Engineer: The target is a bacterial GIY-YIG domain-containing protein.

Target sequence: MHFAYMVRCSDNSLYSGYTKGNGPEKRIEMHNRGIGSKYTRARLPVKLVYFEKFQSKSEAMKREYAFKKLNKKQKEKLVKEFGME

Starting antibody Fv: VH: EVQLVESGGGVVQPGRSLRLSCAASGFKFRVYAMHWVRQAPGKGPEWVAVILGLNGKTHSADSVKGRFTISRDNSFNTLYLQMNSLGPEDTAVYYCARSSIRGVQSFSNIGFGFWGQGTLVTVSS VL: QSVLTQPPSVSGAPGQRVTISCTGSSSNIGGGYLVHWYQQLPGRAPKLLIFDNDKRHSGVPDRFSGSKSGTSASLAITGLQTEDEAYYYCQSWDNSLKGNVFGGGTKVTVL

Predicted starting complex, target first:
């Protein structure tokens, strides 16, 4: 399965990513171990606050790319409506 | 607590229409995929249709395609099934079901995490 | 006829292990699509037990477990109890039909 996700960083910023697996949780664990990305390594801990599950890699990566085009207000609206935080 | 309550079932003649409703509470309705699943007397379940949370895309079984329309009203946390051109083969208990997890954006690989008690539709002449 | 094949019944004494098979094809289970399991008590709606092949739904005892191999899946019930007497259904996605498919059901009888 394929996921486009967002995490809440320690500085209150949002980081978006793509991952493959049984869920985004393993990728969040990698971020919190400091082996996920340069951005999140500097802003630990991170918390999963948004995700969408897709059948295909291309759909999930297209959605993740779209997340990176959003401004903070738009991302915060998605996170609020998702209700994980 | 998650609750799903179906209504609108009844006895109808072949060729008629019926609209089912499912009132949802206890969860963030708009982010979950919702389903209709039916079960004819003495038989196993048969999936009818899905409507995704977030983007609202729909898909239905070939046996009901063109006759049944799934829809949702996120303002009232209600799922609907419009059933047209009913025949005897549509006689069943109709269940409203919610996906096991939020954020699903595909029609496949979805488990039905919560089910209502069902509403009986009987199509007879 | 069900797309997924289950035995019509299985039985066991209290405390025993029973397994329920769910046999599909390359268009569903064999194509890598996930399997889910439901328990249905008489007069009640189905209840999710196992989702995504092997994950227990909230509140399901650990004596229920699921597995998948090739074109088949299996539900195991260990430590069989009288309240486990019910119908059990498997469900997956079929890519030829473009839809969700269920097994015909297995009645578990506790002797």
């Amino acid at each position: 399965m394929h996921f486009a996700y967002m995490v809440r960083c320690s500085d209150n910023s949002l980081y978006s990513g793509y991952t493959k697996g049984n869920g985004p949780e393993k990728r969040i664990e990698m971020h919190n171990r400091g082996i996920g990305s340069k951005y999140t390594r500097a802003r630990l801990p991170v918390k999963l606050v948004y995700f969408e599950k897709f059948q295909s890699k291309s759909e999930a990566m297209k959605r993740e790319y779209a997340f990176k085009k959003l401004n903070k207000k738009q991302k915060e609206k998605l996170v609020k409506e998702f209700g994980m935080e | 607590e998650v609750q799903l309550v179906e209504s609108g079932g009844g006895v109808v003649q072949p060729g008629r229409s019926l609209r089912l409703s499912c009132a949802a509470s206890g969860f963030k309705f708009r982010v979950y995929a919702m389903h209709w699943v039916r079960q004819a007397p003495g038989k196993g379940p048969e999936w009818v249709a899905v409507i995704l949370g977030l983007n609202g895309k729909t898909h239905s079984a070939d046996s009901v395609k063109g006759r049944f329309t799934i829809s949702r009203d996120n303002s009232f946390n209600t799922l609907y099934l419009q059933m047209n051109s009913l025949g005897p083969e549509d006689t069943a208990v109709y269940y409203c079901a919610r996906s096991s997890i939020r954020g699903v954006q595909s029609f496949s690989n979805i488990g039905f995490g919560f089910w209502g008690q069902g509403t009986l539709v009987t199509v007879s002449s | 006829q069900s797309v997924l094949t289950q035995p019509p019944s299985v039985s066991g004494a209290p405390g025993q292990r029973v397994t329920i098979s769910c046999t599909g094809s390359s268009s569903n289970i064999g194509g890598g699509y996930l399997v889910h399991w439901y328990q249905q008590l008489p007069g009640r709606a189905p209840k999710l037990l196992i989702f995504d092949n092997d994950k227990r739904h909230s509140g399901v005892p650990d004596r229920f477990s699921g597995s998948k191999s090739g074109t088949s899946a299996s539900l195991a019930i260990t430590g069989l109890q009288t309240e486990d007497e019910a119908y059990y259904y498997c469900q997956s996605w079929d890519n030829s039909l473009k839809g969700n498919v269920f097994g015909g059901g297995t009645k578990v009888t506790v002797l």

Analyst: All the structures and binding effects here come from computation, not measurement.

Engineer: Numbering sequentially along each chain, would heavy-chain R30Y be preferred over the starting design, our reference?

Analyst: No, the reference is predicted to bind better. In CDR-H1, the arginine only grazes target E81, while the tyrosine rests against it. Heavy-chain Q105 also loses its hydrogen bond to target E52. Giving up a positive charge near a glutamate might matter, but the contacts don't settle the cause.

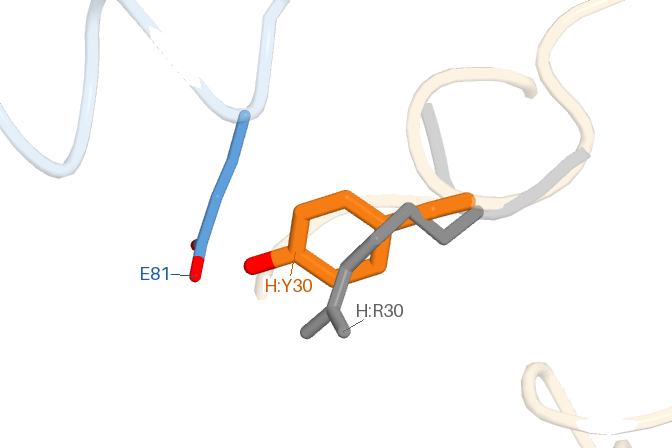
Heavy-chain R30Y beside target E81, with the old side chain gray, the new one orange and target residues blue. Only one of the repeated predictions is pictured each time, with dashes for its possible hydrogen bonds; the text counts only contacts that most of the models share.

Engineer: Is it true, as my colleague thinks, that heavy-chain G103E binds more poorly in the model?

Analyst: Yes, predicted binding is far poorer. This CDR-H3 glycine forms a backbone-to-backbone hydrogen bond with K53, in a target strand. With glutamate, no reliable pose emerges. Glycine takes little room and allows unusual backbone angles, either of which this pairing may need.

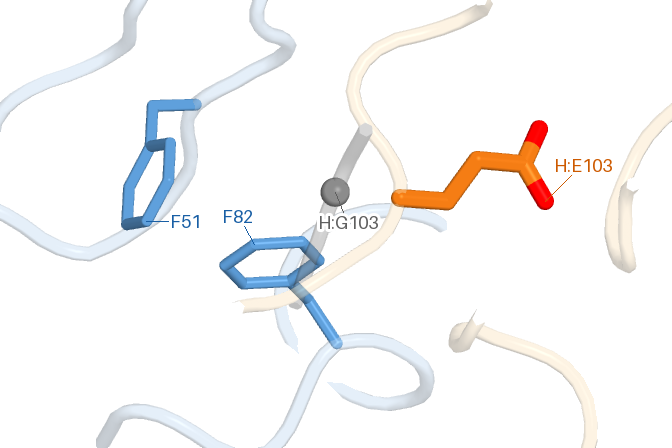
Heavy-chain G103E laid onto the earlier pose, with target F51 and F82.

Engineer: Would you keep or drop heavy-chain G103D+S108D with light-chain D52Q?

Analyst: Drop it; predicted binding suffers badly, and the antibody has no dependable placement. In the reference, heavy-chain G103 pairs with target K53, heavy-chain S108 hydrogen-bonds to target Q55, and light-chain D52 forms a salt bridge with target K53. Replacing the glycine is again a suspect, but the edits can't be separated.

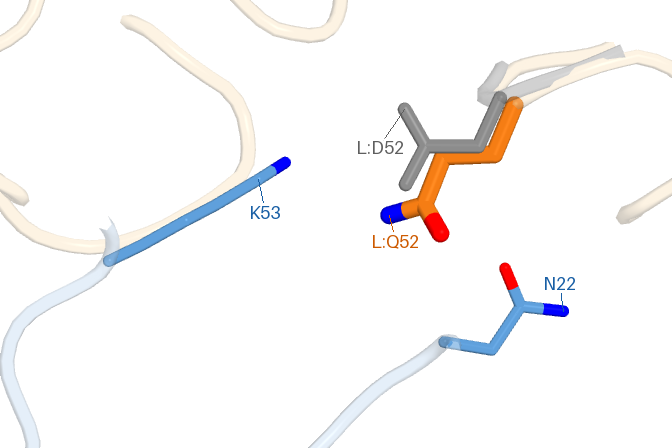
Light-chain D52Q laid onto the earlier pose, with target N22 and K53.

Engineer: Would heavy-chain R30S+L54I with light-chain G99A be preferred over the reference?

Analyst: Yes, it is predicted to bind better and becomes the reference. In CDR-H2, the leucine lies against target E52, and the isoleucine reaches target F82 as well, a sensible hydrophobic partner. Heavy-chain S30 skims target E81 as the arginine did, and light-chain position 99 has no steady target contact either way. No single edit can take the credit. Heavy-chain Q105 again loses its hydrogen bond to target E52, which suggests that bond is dispensable.

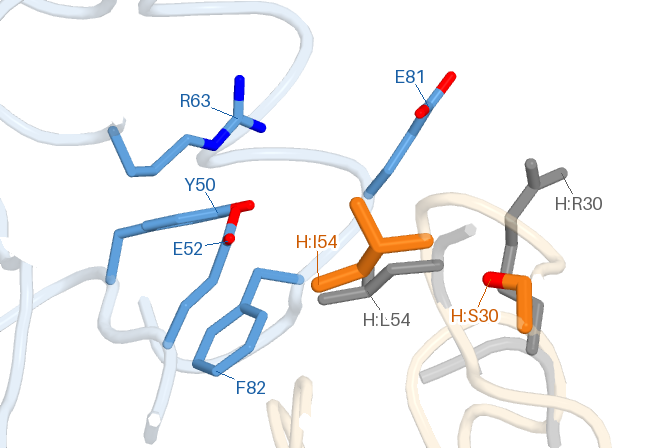
Heavy-chain L54I+R30S with target Y50, E52, R63, E81 and F82.

Engineer: My colleague expects heavy-chain S30R+I54L+Q105M to bind more poorly than the reference. Does the model agree?

Analyst: Yes, predicted binding is weaker, though the contacts hardly explain it. The methionine keeps the glutamine's packing against target E52 and F54 and its backbone bond with target K53, and heavy-chain I101 gains contact with that lysine. Heavy-chain position 30 still only brushes target E81. The restored leucine touches both target E52 and F82, so reaching F82 isn't unique to isoleucine.

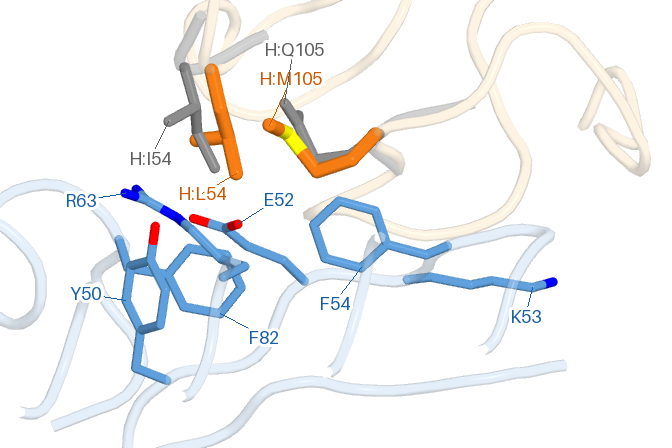
Heavy-chain Q105M+I54L with target Y50, E52, K53, F54, R63 and F82.

Engineer: Keep or drop heavy-chain S106N?

Analyst: Drop it; predicted binding falls sharply. In CDR-H3, serine and asparagine both sit against target Q55, so the larger side chain gains no partner. Meanwhile heavy-chain N109 loses its contact with target M1 and its hydrogen bond to target Q55. The edit may disturb the loop without offering anything in return.

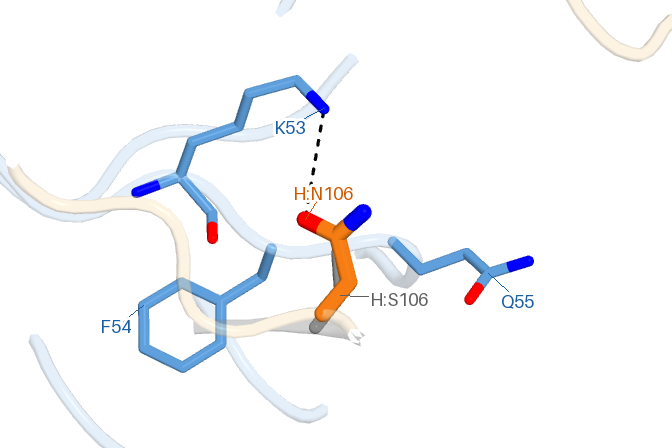
Heavy-chain S106N with target K53, F54 and Q55.

Engineer: Would heavy-chain S108P be preferred for engaging the target?

Analyst: No, the reference is predicted to bind far better. The serine hydrogen-bonds to target Q55, and the proline variant finds no credible pose. Proline has neither a hydroxyl nor a backbone NH, and it restricts the backbone, so it could cost both the bond and the shape of CDR-H3.

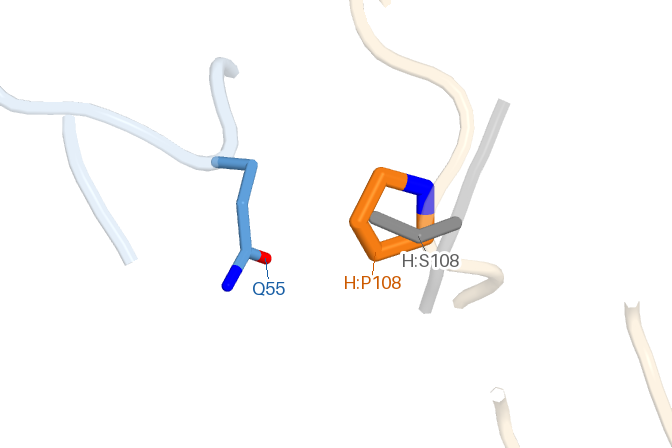
Heavy-chain S108P with target Q55.

Engineer: Is heavy-chain S106R a poorer binder in the model, as my colleague suspects?

Analyst: Yes, its predicted binding is much poorer. The serine fits against target Q55, whereas arginine leaves the complex without a trustworthy arrangement. A long, positive side chain probably suits this spot badly, with target K53 nearby.

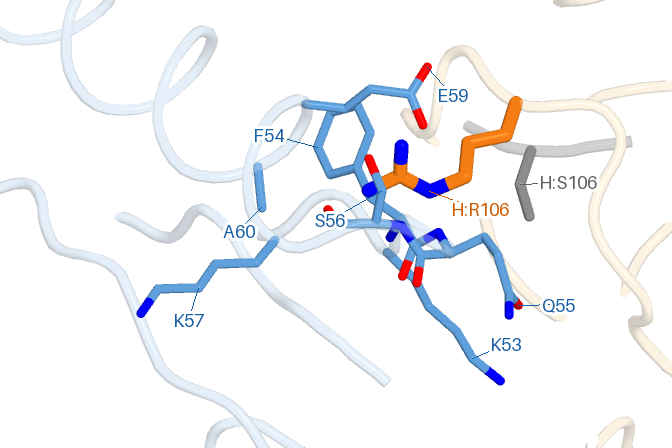
Heavy-chain S106R laid onto the earlier pose, with target K53, F54, Q55, S56, K57, E59 and A60.

Engineer: Would you keep heavy-chain K28M?

Analyst: Drop it; predicted binding suffers greatly. The CDR-H1 lysine rests on target G83, while methionine makes only glancing contact with target E81, F82 and G83. That is where a target helix ends, and its exposed carbonyls and the glutamate plausibly favor a positive charge over a neutral side chain of similar length.

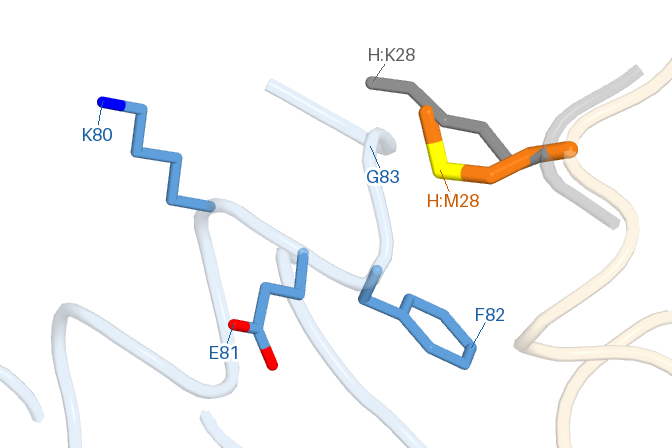
Heavy-chain K28M with target K80, E81, F82 and G83.

Engineer: Would heavy-chain S106D be preferred over the reference?

Analyst: Yes, it is predicted to bind better, and we carry it forward. Where serine only lies against target Q55, aspartate nestles against target K53, F54 and Q55, forming a salt bridge with the lysine and a hydrogen bond to the glutamine's backbone. Light-chain Y33 also gains contact with target Q55.

Heavy-chain N109 loses the same contacts as with S106N, but here there is compensation. Since asparagine is about the same size and arginine is oppositely charged, I infer that the negative charge makes the difference.

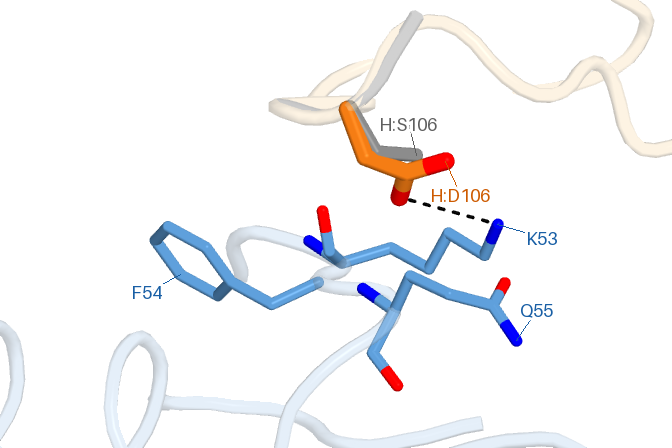
Heavy-chain S106D with target K53, F54 and Q55.

Engineer: My colleague expects weaker binding from light-chain D52Y. Is that the prediction?

Analyst: Yes, predicted binding is far weaker, with no convincing pose. In the present reference this CDR-L2 aspartate no longer bridges to target K53 and merely grazes target M1. So little contact doesn't explain the loss, though the ring may be too bulky or the charge may still help at a distance.

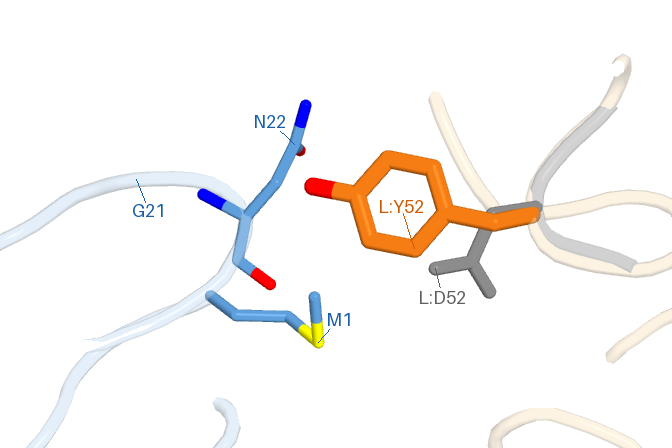
Light-chain D52Y laid onto the earlier pose, with target M1, G21 and N22.

Engineer: Keep or drop heavy-chain R102L+Q105W with light-chain Y33F?

Analyst: Drop it; predicted binding is much worse, and the model can't place the antibody with confidence. Heavy-chain R102 normally lies against target F51, F82 and M84 and hydrogen-bonds to the backbone of target F82 and G83. Heavy-chain Q105 lines the target strand from E52 to F54, and light-chain Y33 touches target Q55. Every edit removes or replaces a polar group, and this trial can't say which matters.

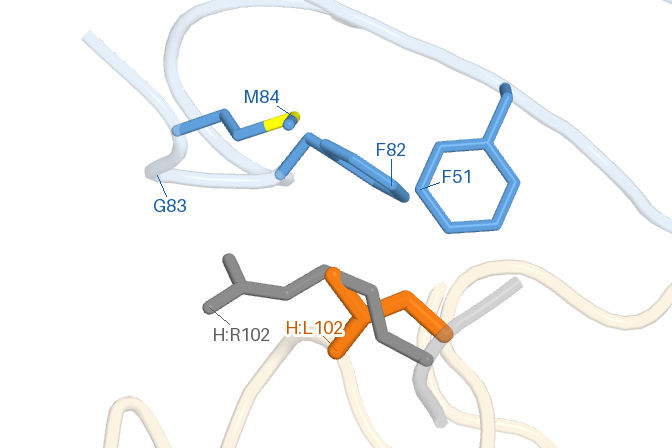
Heavy-chain R102L with target F51, F82, G83 and M84.

Engineer: Would heavy-chain V104W with light-chain D52Y+K55Y be preferred?

Analyst: No, the reference is predicted to bind far better. The original residues only brush the target: heavy-chain V104 at K53, light-chain D52 at M1 and light-chain K55 at N22. In the variant, the tryptophan leans on target K53, light-chain Y52 touches target F51 and hydrogen-bonds to target E25, and light-chain Y55 meets target M84. But these contacts belong to a different pose, so they aren't additions to the existing interface.

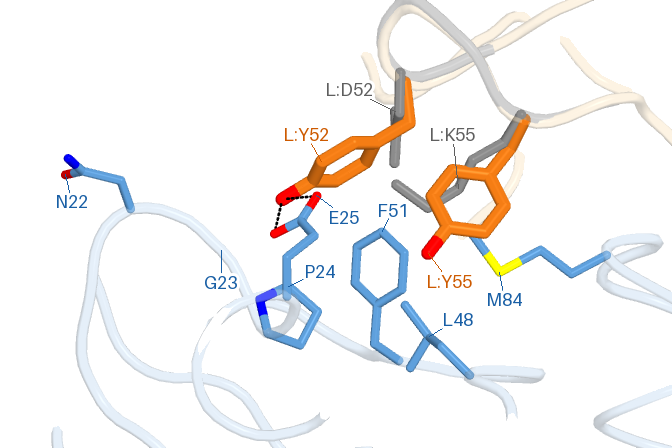
Light-chain D52Y+K55Y, with the old binder laid onto the new pose, near target N22, G23, P24, E25, L48, F51 and M84.

Engineer: Does the model share my colleague's view that heavy-chain K28R+D106S with light-chain L34F binds more poorly?

Analyst: Yes, predicted binding is weaker. The serine keeps only its contact with target Q55, giving up the salt bridge and backbone bond, although heavy-chain N109 recovers its contacts with target M1 and Q55. Heavy-chain position 28 shifts from target E81, where the lysine now sits, to F82 and G83. Light-chain position 34 touches target M1 either way. Losing the aspartate is the likeliest cause given the earlier trial, though it isn't isolated here.

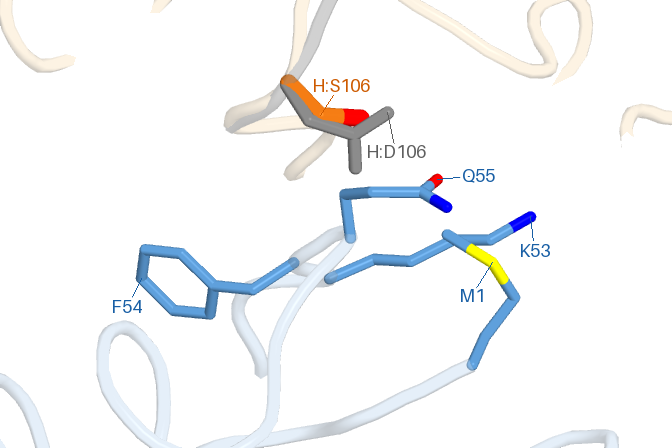
Heavy-chain D106S with target M1, K53, F54 and Q55.

Engineer: Would you keep heavy-chain R102L on its own?

Analyst: Drop it; predicted binding falls steeply, and this edit alone is enough to leave the pose uncertain. Arginine can lay its long side chain against target F51, F82 and M84 while donating hydrogen bonds to the backbone of target F82 and G83. Leucine is hydrophobic but shorter, and its side chain donates none, so this site seems to need reach and polarity too.

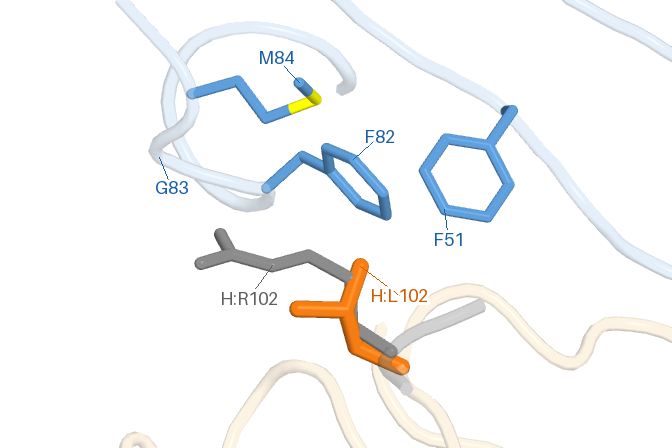
Heavy-chain R102L with target F51, F82, G83 and M84.

Engineer: Would heavy-chain I110N be preferred over the reference?

Analyst: Yes, it is predicted to bind better and becomes the reference. The CDR-H3 isoleucine presses against target K53, whereas asparagine has no lasting target contact. Heavy-chain D106 also stops packing against that lysine but keeps its salt bridge. The contacts don't explain the gain; perhaps a polar residue suits the charged surroundings or the loop's shape better.

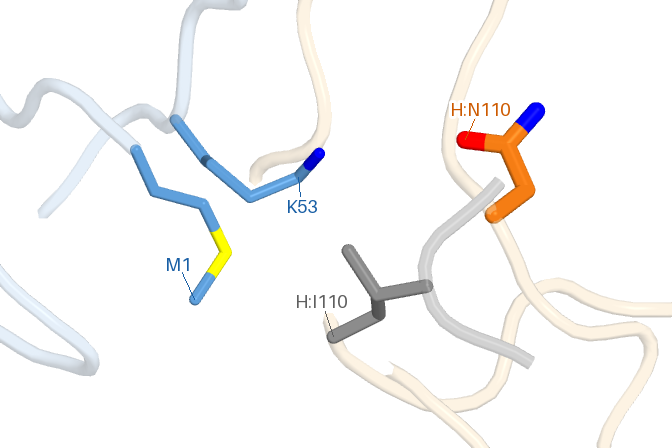
Heavy-chain I110N with target M1 and K53.

Engineer: And is heavy-chain Q105L the poorer binder my colleague expects?

Analyst: Yes, it is predicted to be far poorer, with no settled pose. The glutamine lies along target E52 and F54 while its backbone bonds to target K53. Methionine preserved those contacts, albeit in a weaker combined variant, so leucine's branched shape may be the trouble more than its lack of polarity.

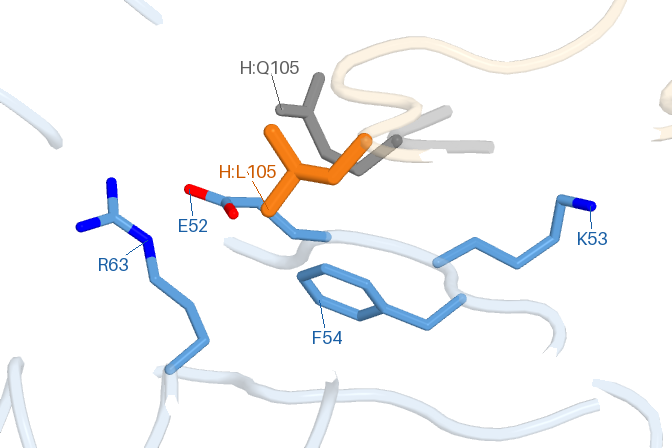
Heavy-chain Q105L laid onto the earlier pose, with target E52, K53, F54 and R63.

Engineer: Which design comes out best overall?

Analyst: The one with heavy-chain R30S+L54I+S106D+I110N and light-chain G99A. It is predicted to bind far better than the starting design, with a confidently modelled interface.

Its sequence: VH: EVQLVESGGGVVQPGRSLRLSCAASGFKFSVYAMHWVRQAPGKGPEWVAVILGINGKTHSADSVKGRFTISRDNSFNTLYLQMNSLGPEDTAVYYCARSSIRGVQDFSNNGFGFWGQGTLVTVSS VL: QSVLTQPPSVSGAPGQRVTISCTGSSSNIGGGYLVHWYQQLPGRAPKLLIFDNDKRHSGVPDRFSGSKSGTSASLAITGLQTEDEAYYYCQSWDNSLKANVFGGGTKVTVL

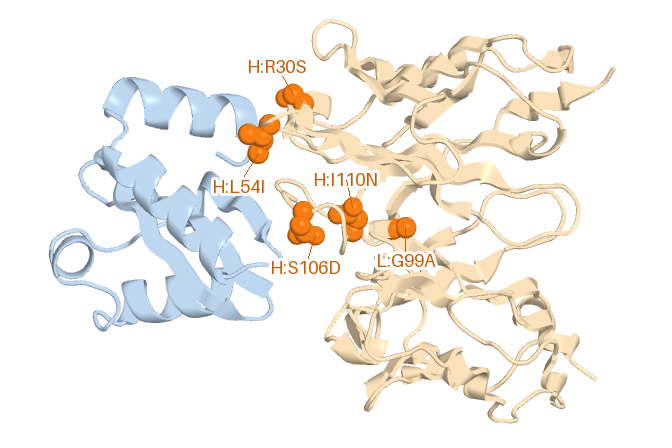
The whole final complex, with the target pale blue, the binder pale orange and side chains that differ from the start as orange spheres.

Engineer: What does this target want from a binder?

Analyst: The predictions favor a CDR-H3 that pairs with the target strand around K53. That means glycine at heavy-chain 103, glutamine at 105 lying against target E52 and F54, and aspartate at 106 to engage the charge of target K53 and the backbone of target Q55. At heavy-chain 110, polar asparagine is favored over isoleucine.

Around target F82 and G83, they favor arginine at heavy-chain 102 for packing and backbone hydrogen bonds, and lysine at heavy-chain 28, with heavy-chain V31 and I54 supplying hydrophobic contact. At the edge, light-chain Y33, L34 and K55 meet target Q55, M1 and N22, respectively.

They disfavor acidic residues at heavy-chain 103, leucine at 102 or 105, asparagine or arginine at 106, proline at 108 and methionine at 28, as well as tyrosine at heavy-chain 30 or light-chain 52. Extra contact alone doesn't reliably improve predicted binding; matching the target's charges and exposed backbone appears to count for more.